User: My target is the ribonuclease VapC from Campylobacterota: MILLDTNILIQILKGDKITTDKVESLPESIAISSISAMELYYGAFNKKEVRKIEKFISLFEIIHLSREISTKSIKLIQTYAKSHNLDIPDSLIASTAIVNRCKLLTYNVRDFKYIDGIELS

My starting design is a 66-residue minibinder: QSSSSKNRAQRILLRIFVELQKLRDGGGDDEDLFKAFLKILREYADELNPEDIEEFFEFYKRFVRN

Structure prediction before any mutation:
Amino acid sequence: MILLDTNILIQILKGDKITTDKVESLPESIAISSISAMELYYGAFNKKEVRKIEKFISLFEIIHLSREISTKSIKLIQTYAKSHNLDIPDSLIASTAIVNRCKLLTYNVRDFKYIDGIELS
Amino acid sequence: QSSSSKNRAQRILLRIFVELQKLRDGGGDDEDLFKAFLKILREYADELNPEDIEEFFEFYKRFVRN
């Protein structure tokens, strides 16, 4: 299973052909974190965009937060926030991937590659 | 439905979303959208089972609904 990062989802929504073709070509099942769903809705300018995002999100399995993901994210922030500027959304996305044994697909490889237990697609 | 068949149906739905959204952003009306949807379904007809086709029509209905 491949977890799509928020920036991948944003590029698909913008109509970026390279990103859309890449995701379409993936043989694995794909999912998104509830954090990425929240980030998409939060970035919407109006209710028309909220409806577009709702239809888009309906295409993906959502991996919801759990106690295990929350616990992992606390440890990632403790370890990496001051050394690598790991922020709370990225810690939760990384923890979702690690706990669920997903590969993470992202354009921001430098933001994740240092995290112990992460696997990048 | 198997995991790989489910993945294939999801990829076709993603293509449907992207193509319909592009057409709508370019000024396509509901008739243009439905014609494009049916064209994509026909293109992939041999890869889809009746359950997938039903799911794709339900997705189309949600897509055009406000």
């Amino acid at each position: 299973m491949i977890l799509l990062d928020t920036n991948i989802l944003i590029q698909i929504l913008k109509g970026d052909k390279i990103t859309t073709d890449k995701v379409e070509s993936l043989p694995e099942s794909i999912a998104i974190s509830s954090i990425s769903a929240m980030e998409l809705y939060y970035g919407a300018f109006n209710k028309k965009e909220v409806r577009k995002i709702e239809k888009f999100i309906s295409l993906f399995e959502i991996i919801h937060l759990s106690r295990e993901i929350s616990t992992k994210s606390i440890k990632l922030i403790q370890t990496y926030a001051k050394s690598h500027n790991l922020d709370i959304p990225d810690s939760l996305i990384a923890s979702t991937a690690i706990v669920n044994r997903c590969k993470l697909l992202t354009y921001n490889v430098r933001d994740f590659k240092y995290i112990d237990g992460i696997e990048l697609s | 439905q198997s995991s790989s068949s489910k993945n294939r149906a999801q990829r076709i739905l993603l293509r449907i979303f992207v193509e319909l959204q592009k057409l709508r952003d370019g000024g396509g009306d509901d008739e243009d959208l439905f014609k494009a949807f049916l064209k994509i379904l026909r293109e992939y007809a041999d890869e889809l089972n009746p359950e997938d086709i039903e799911e794709f029509f339900e997705f189309y209905k949600r897509f055009v609904r406000n």

How does it sit?

Reply: Every structure, gain, loss and neutral effect here is a computational estimate, not a measurement. The binder's first helix provides most of the interface. Its Asn7, Gln10 and Arg11 hydrogen-bond to the target's backbone, largely around the loop from Leu26 to Ser29. Further along, binder Phe17 lies against target Leu13, Lys55, Phe56 and Leu59. The third helix adds contacts through Phe59 and Phe63.

User: Binder Leu14, in the first helix, grazes target Ile12, Val23, Phe56, Leu59 and Phe60, while binder Phe59 rests on target Leu59. What's the binding outcome of L14Y with F59L?

Reply: A large predicted reduction, so the starting design stays. The candidate has no reliable pose from which to read contacts. Tyrosine may be too bulky and polar for that hydrophobic patch, but either edit could be responsible.

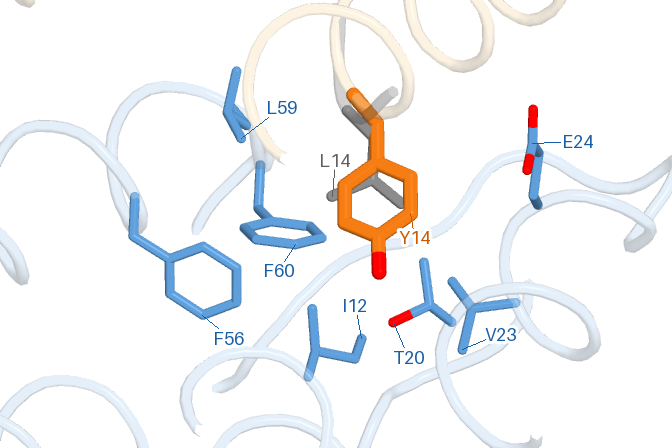
L14Y is laid onto the earlier pose near target Ile12, Val23 and Phe56, with the old side chain gray, the new one orange and target residues blue. Dashes in these pictures mark polar contacts in a single prediction; a bond that most other predictions lack is treated as absent in the text.

User: Binder Asn7 bonds to the backbone of target Pro27 and touches Ser29. Binder Arg24 sits near the like charge of target Lys55. Is N7H with R24H likely to harm binding?

Reply: No, it is predicted to be neutral, and neither edit is kept. His7 bonds to the backbone of target Leu26 and lies along Pro27 to Ser29, while His24 brushes target Lys48. Binder Arg11 loses its backbone bonds, however, which may cancel any gains.

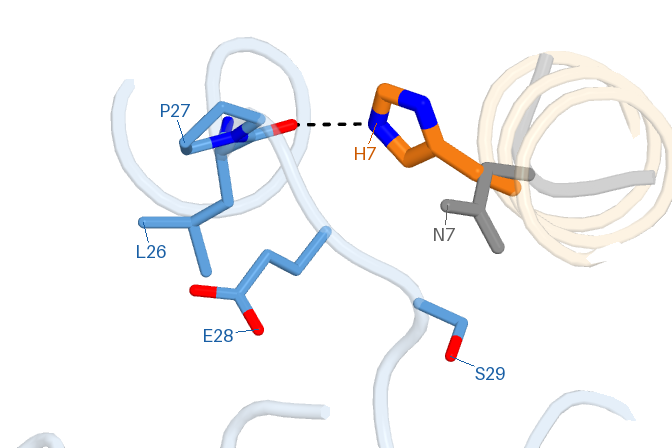
N7H is shown beside target Leu26, Pro27, Glu28 and Ser29.

User: Binder Arg11 bonds to the backbone of target Val23, Leu26 and Glu28 and leans on Glu24 and Ile30. So if I introduce R11K, does binding go down?

Reply: No, predicted binding goes up, making this the best design so far. Lys11 keeps those contacts except the Val23 bond, and binder Gln10 gains a bond to the backbone of target Ile30. Lysine's compact charged tip may fit among the loop's carbonyl oxygens more easily than arginine's broad one.

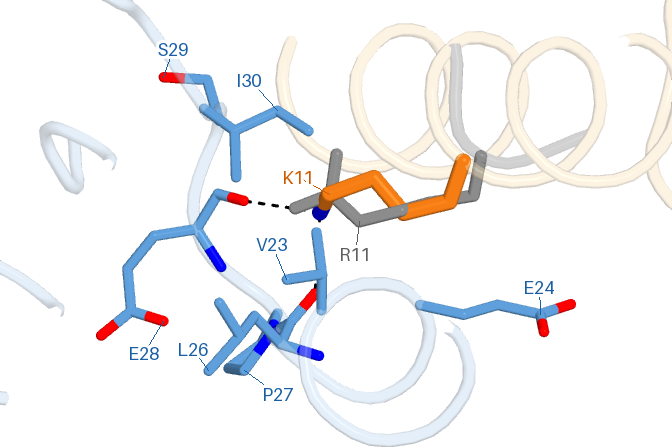
R11K is shown with target Val23, Glu24 and Leu26 through Ile30.

User: Binder Asn7 now touches target Glu28 as well as Pro27 and Ser29, and binder Arg62, in the third helix, hardly reaches target Lys55. Should I prioritize N7I with R62F when choosing which binders to make?

Reply: Yes, predicted binding rises, and both edits carry forward. Ile7 gives up the hydrogen bond but still rests on target Glu28 and Ser29. Phe62 settles against target Glu54 and Lys55, plausibly covering their carbon stems while removing a positive charge near the lysine. Neither edit can take sole credit here.

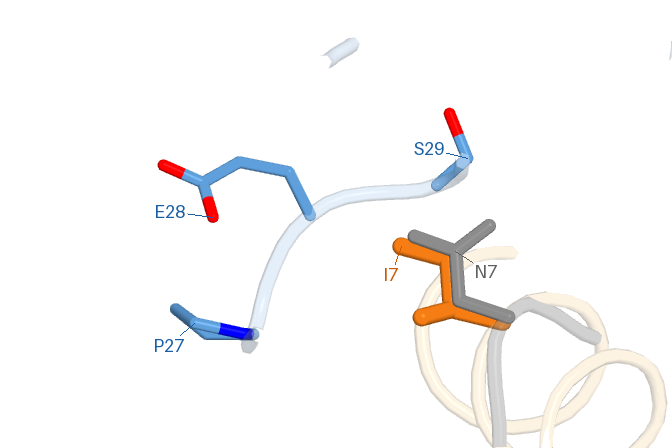
N7I is shown beside target Pro27, Glu28 and Ser29.

User: Binder Gln10 bonds to the backbone of target Ile30 and Leu59, and binder Phe59 contacts that same leucine. What's the binding outcome of Q10H with F59Y?

Reply: A predicted reduction, so both are dropped. His10 makes no lasting target contact, while Tyr59 stays on target Leu59 and bonds to the backbone of Lys55. Losing glutamine's bridge may outweigh that new bond.

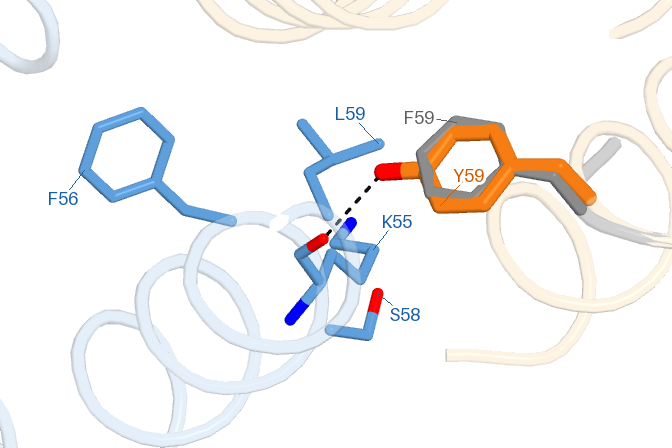
F59Y is shown with target Lys55, Phe56, Ser58 and Leu59.

User: Binder Gln21, in the first helix, lies against target Lys52. Is Q21Y likely to be harmful?

Reply: No, the modelled effect is neutral, and Gln21 stays. Tyr21 meets the same lysine, as binder Phe17 now does, but binder Asp25 loses its salt bridge to it. The ring seems to trade contacts without a net benefit.

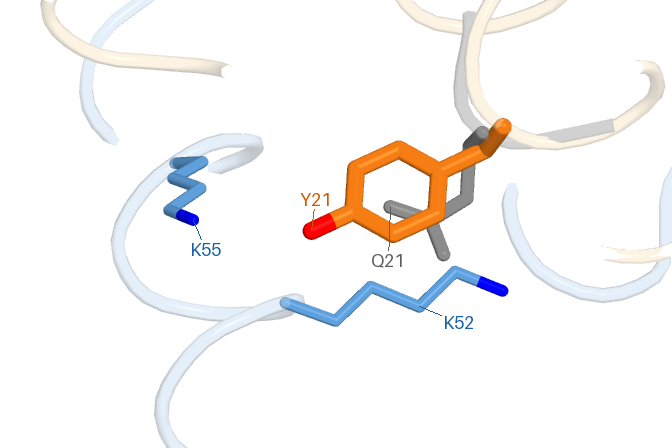
Q21Y is shown near target Lys52 and Lys55.

User: In the best design so far, binder Leu14 rests on target Val23, and binder Asp25 pairs with target Lys52. If I introduce L14M with D25E, does binding go down?

Reply: Yes, it is predicted to drop, so neither is kept. Met14 reaches target Ile12, Val23, Glu24 and Phe60, and Glu25 preserves the salt bridge. The contacts don't explain the loss, and they show that touching more of the target need not help.

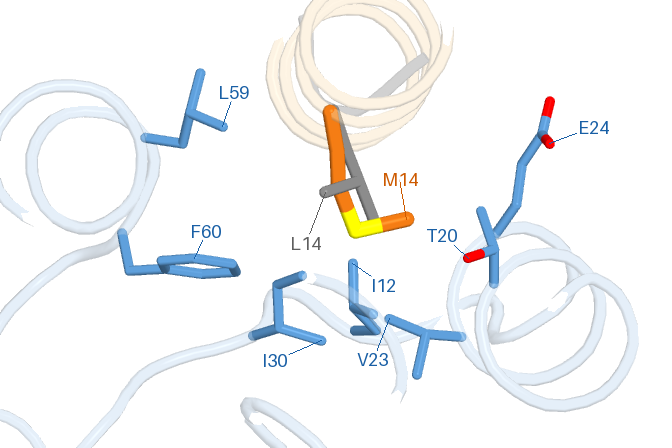
L14M is shown among target Ile12, Val23, Glu24 and Phe60.

User: Binder Phe62 covers target Glu54 and Lys55. Should I prioritize F62Q?

Reply: No, deprioritize it, because computed binding falls. Gln62 loses that packing and bonds to target Lys55 only through the backbone. As this edit stands alone, it suggests that the phenyl ring itself contributes.

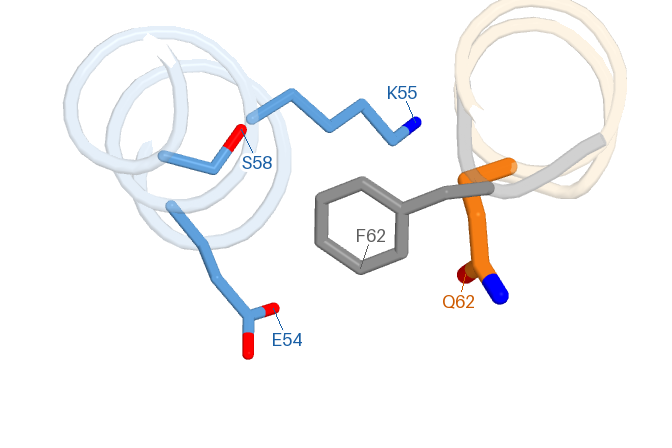
F62Q is shown with target Glu54, Lys55 and Ser58.

User: What's the binding outcome of F62W, which enlarges the ring lying on target Glu54 and Lys55?

Reply: A large predicted reduction, so Phe62 stays. Trp62 touches the same residues, so the contacts alone don't account for it. Perhaps the bigger ring fits poorly against this target helix.

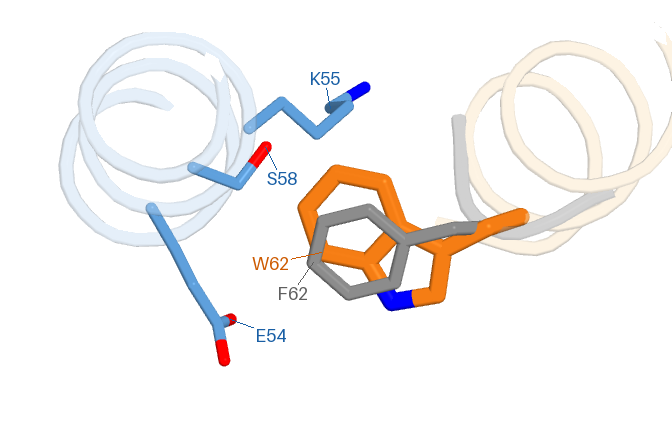
F62W is shown beside target Glu54, Lys55 and Ser58.

User: Is D25N with F62L likely to be harmful? It alters both the binder's salt bridge to target Lys52 and its ring on Glu54 and Lys55.

Reply: Yes, it is predicted to harm binding, and both edits are set aside. Uncharged Asn25 has no stable target contact, and Leu62 reaches only target Lys55. Either loss could matter, although the Q21Y candidate sheds the same salt bridge at no net cost, which points tentatively to the smaller leucine.

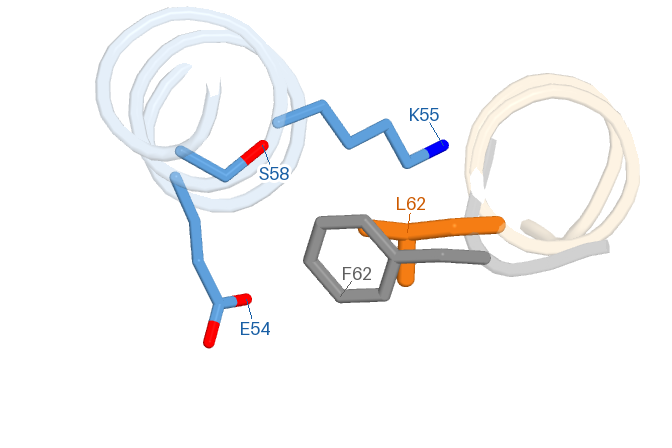
F62L is shown near target Glu54, Lys55 and Ser58.

User: Binder Gln10 bridges the backbone of target Ile30 and Leu59. If I introduce Q10V alone, does binding go down?

Reply: Yes, modelled binding drops, so Gln10 remains. Val10 only skims those residues, and its short side chain cannot hydrogen-bond. Together with the Q10H candidate, this suggests that the site needs both glutamine's reach and its amide.

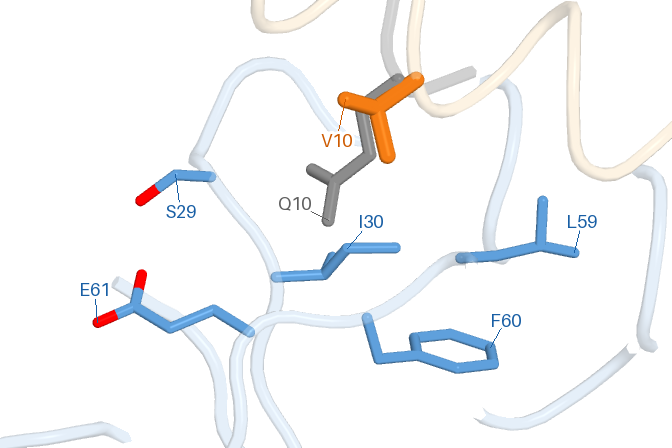
Q10V is shown with target Ser29, Ile30, Leu59 and Phe60.

User: Binder Leu14 contacts target Val23, and binder Phe62 contacts target Glu54 and Lys55. Should I prioritize L14H with F62Y?

Reply: No, predicted binding falls steeply, and neither edit is kept. No dependable pose emerges. Burying polar histidine in a hydrophobic patch could be costly, as could adding a hydroxyl to the ring, and this candidate cannot separate the two.

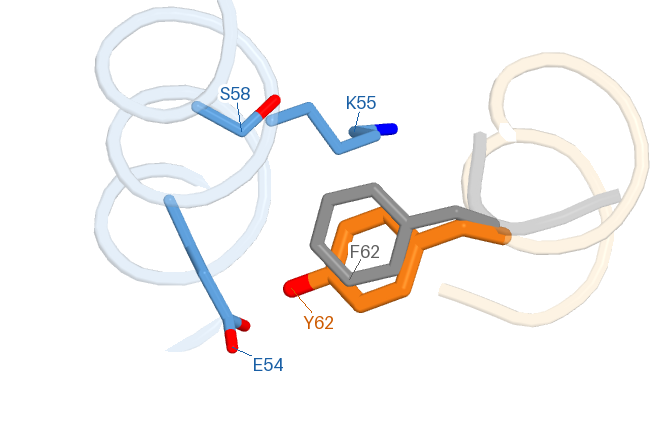
F62Y is laid onto the earlier pose beside target Glu54, Lys55 and Ser58.

User: Binder Lys11 bonds to the backbone of target Leu26 and Glu28, and binder Phe63 leans on target Lys55. What's the binding outcome of K11M with F63E?

Reply: A large computed reduction, so the best design so far stands. The binder's placement becomes uncertain. Methionine cannot donate lysine's hydrogen bonds, and glutamate puts a charge where a hydrophobic ring sits, so either might unsettle the interface.

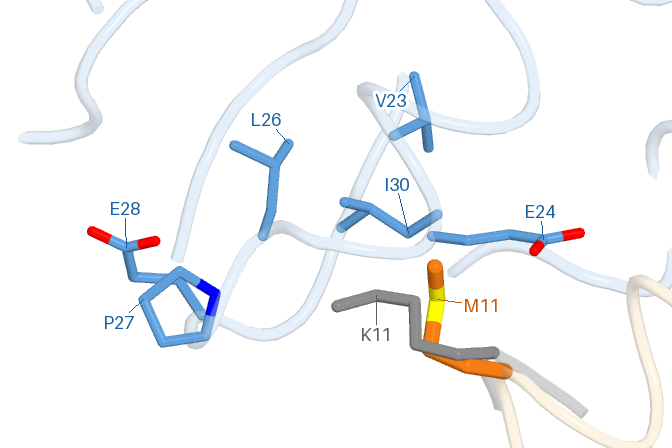
K11M is laid onto the earlier pose near target Glu24, Leu26, Glu28 and Ile30.

User: Binder Asn66, in the terminal loop, has a backbone hydrogen bond with target Arg51 and touches Lys55. Is N66Q likely to be harmful?

Reply: No, it is predicted to be beneficial, and it carries forward. Gln66 only grazes target Arg51, while binder Arg65 gains a backbone bond to target Lys55 and binder Phe63 loses its packing there. The tail may settle differently, but the contacts offer no clear explanation.

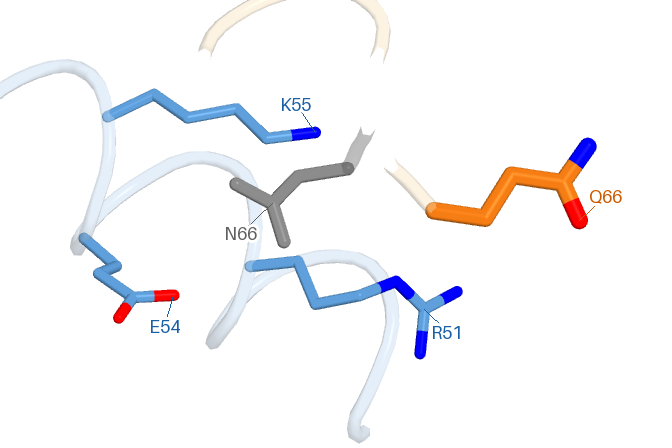
N66Q is shown with target Arg51, Glu54 and Lys55.

User: The binder's own Leu13, in the first helix, rests on target Leu59, while its Ile40, in the second, has no regular target contact. If I introduce L13R with I40L, does binding go down?

Reply: No, it is expected to go up, and this becomes the best design so far. Arg13 scarcely meets target Leu59, and Leu40 has no regular contact either, so the contacts don't explain the gain. An effect on the binder's own fold is possible, from either edit.

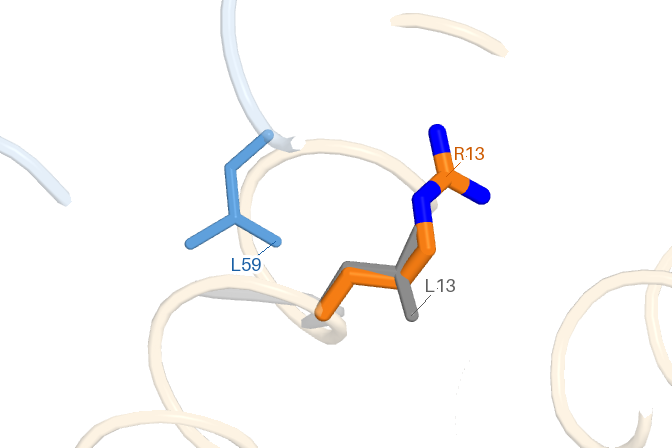
L13R is shown beside target Leu59.

User: Binder Asp32, in the second helix, makes no lasting target contact, and binder Arg65 has that backbone bond to target Lys55. Should I prioritize D32Q with R65S?

Reply: There is no particular reason to, since predicted binding is about unchanged, and neither is kept. Gln32 stays off the interface, while Ser65 retains the bond and adds others to target Arg51. Such bonds near a chain end may merely replace bonds to water.

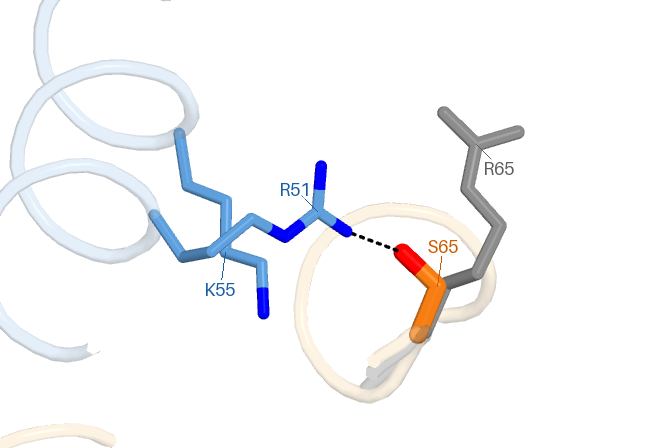
R65S is shown with target Arg51 and Lys55.

User: Which design comes out best overall?

Reply: The one carrying N7I, R11K, L13R, I40L, R62F and N66Q, which has a confidently modelled interface and is predicted to bind far better than the start: QSSSSKIRAQKIRLRIFVELQKLRDGGGDDEDLFKAFLKLLREYADELNPEDIEEFFEFYKFFVRQ

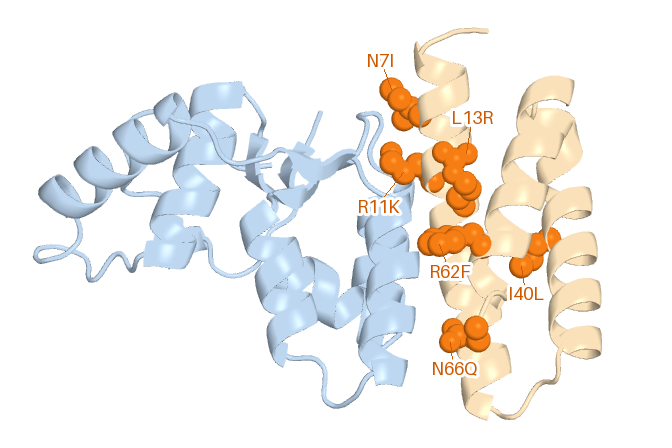
The final complex is shown with the target pale blue, the binder pale orange and side chains that differ from the start as orange spheres.

User: So what does this target want from a binder?

Reply: The predictions favor side chains that hydrogen-bond to its backbone: glutamine at binder position 10, bridging target Ile30 and Leu59, and lysine at 11, reaching target Leu26 and Glu28. They also favor phenylalanine at 62, against target Glu54, Lys55 and Ser58. The best design retains a hydrophobic center of binder Leu14, Phe17, Val18 and Phe59, with binder Arg15 pairing with target Asp21 and Glu24, although positions 15, 17 and 18 are untested. Binder Gln66 is favored for unclear reasons, while Ile7, Arg13 and Leu40 have support only from paired edits.

The predictions argue against valine at 10 and against glutamine or, especially, tryptophan at 62. Less directly, paired edits warn against polar rings at 14, removing the hydrogen-bond donor at 11, and replacing the phenylalanines at 59 and 63. Extra contacts alone are no sign of better predicted binding.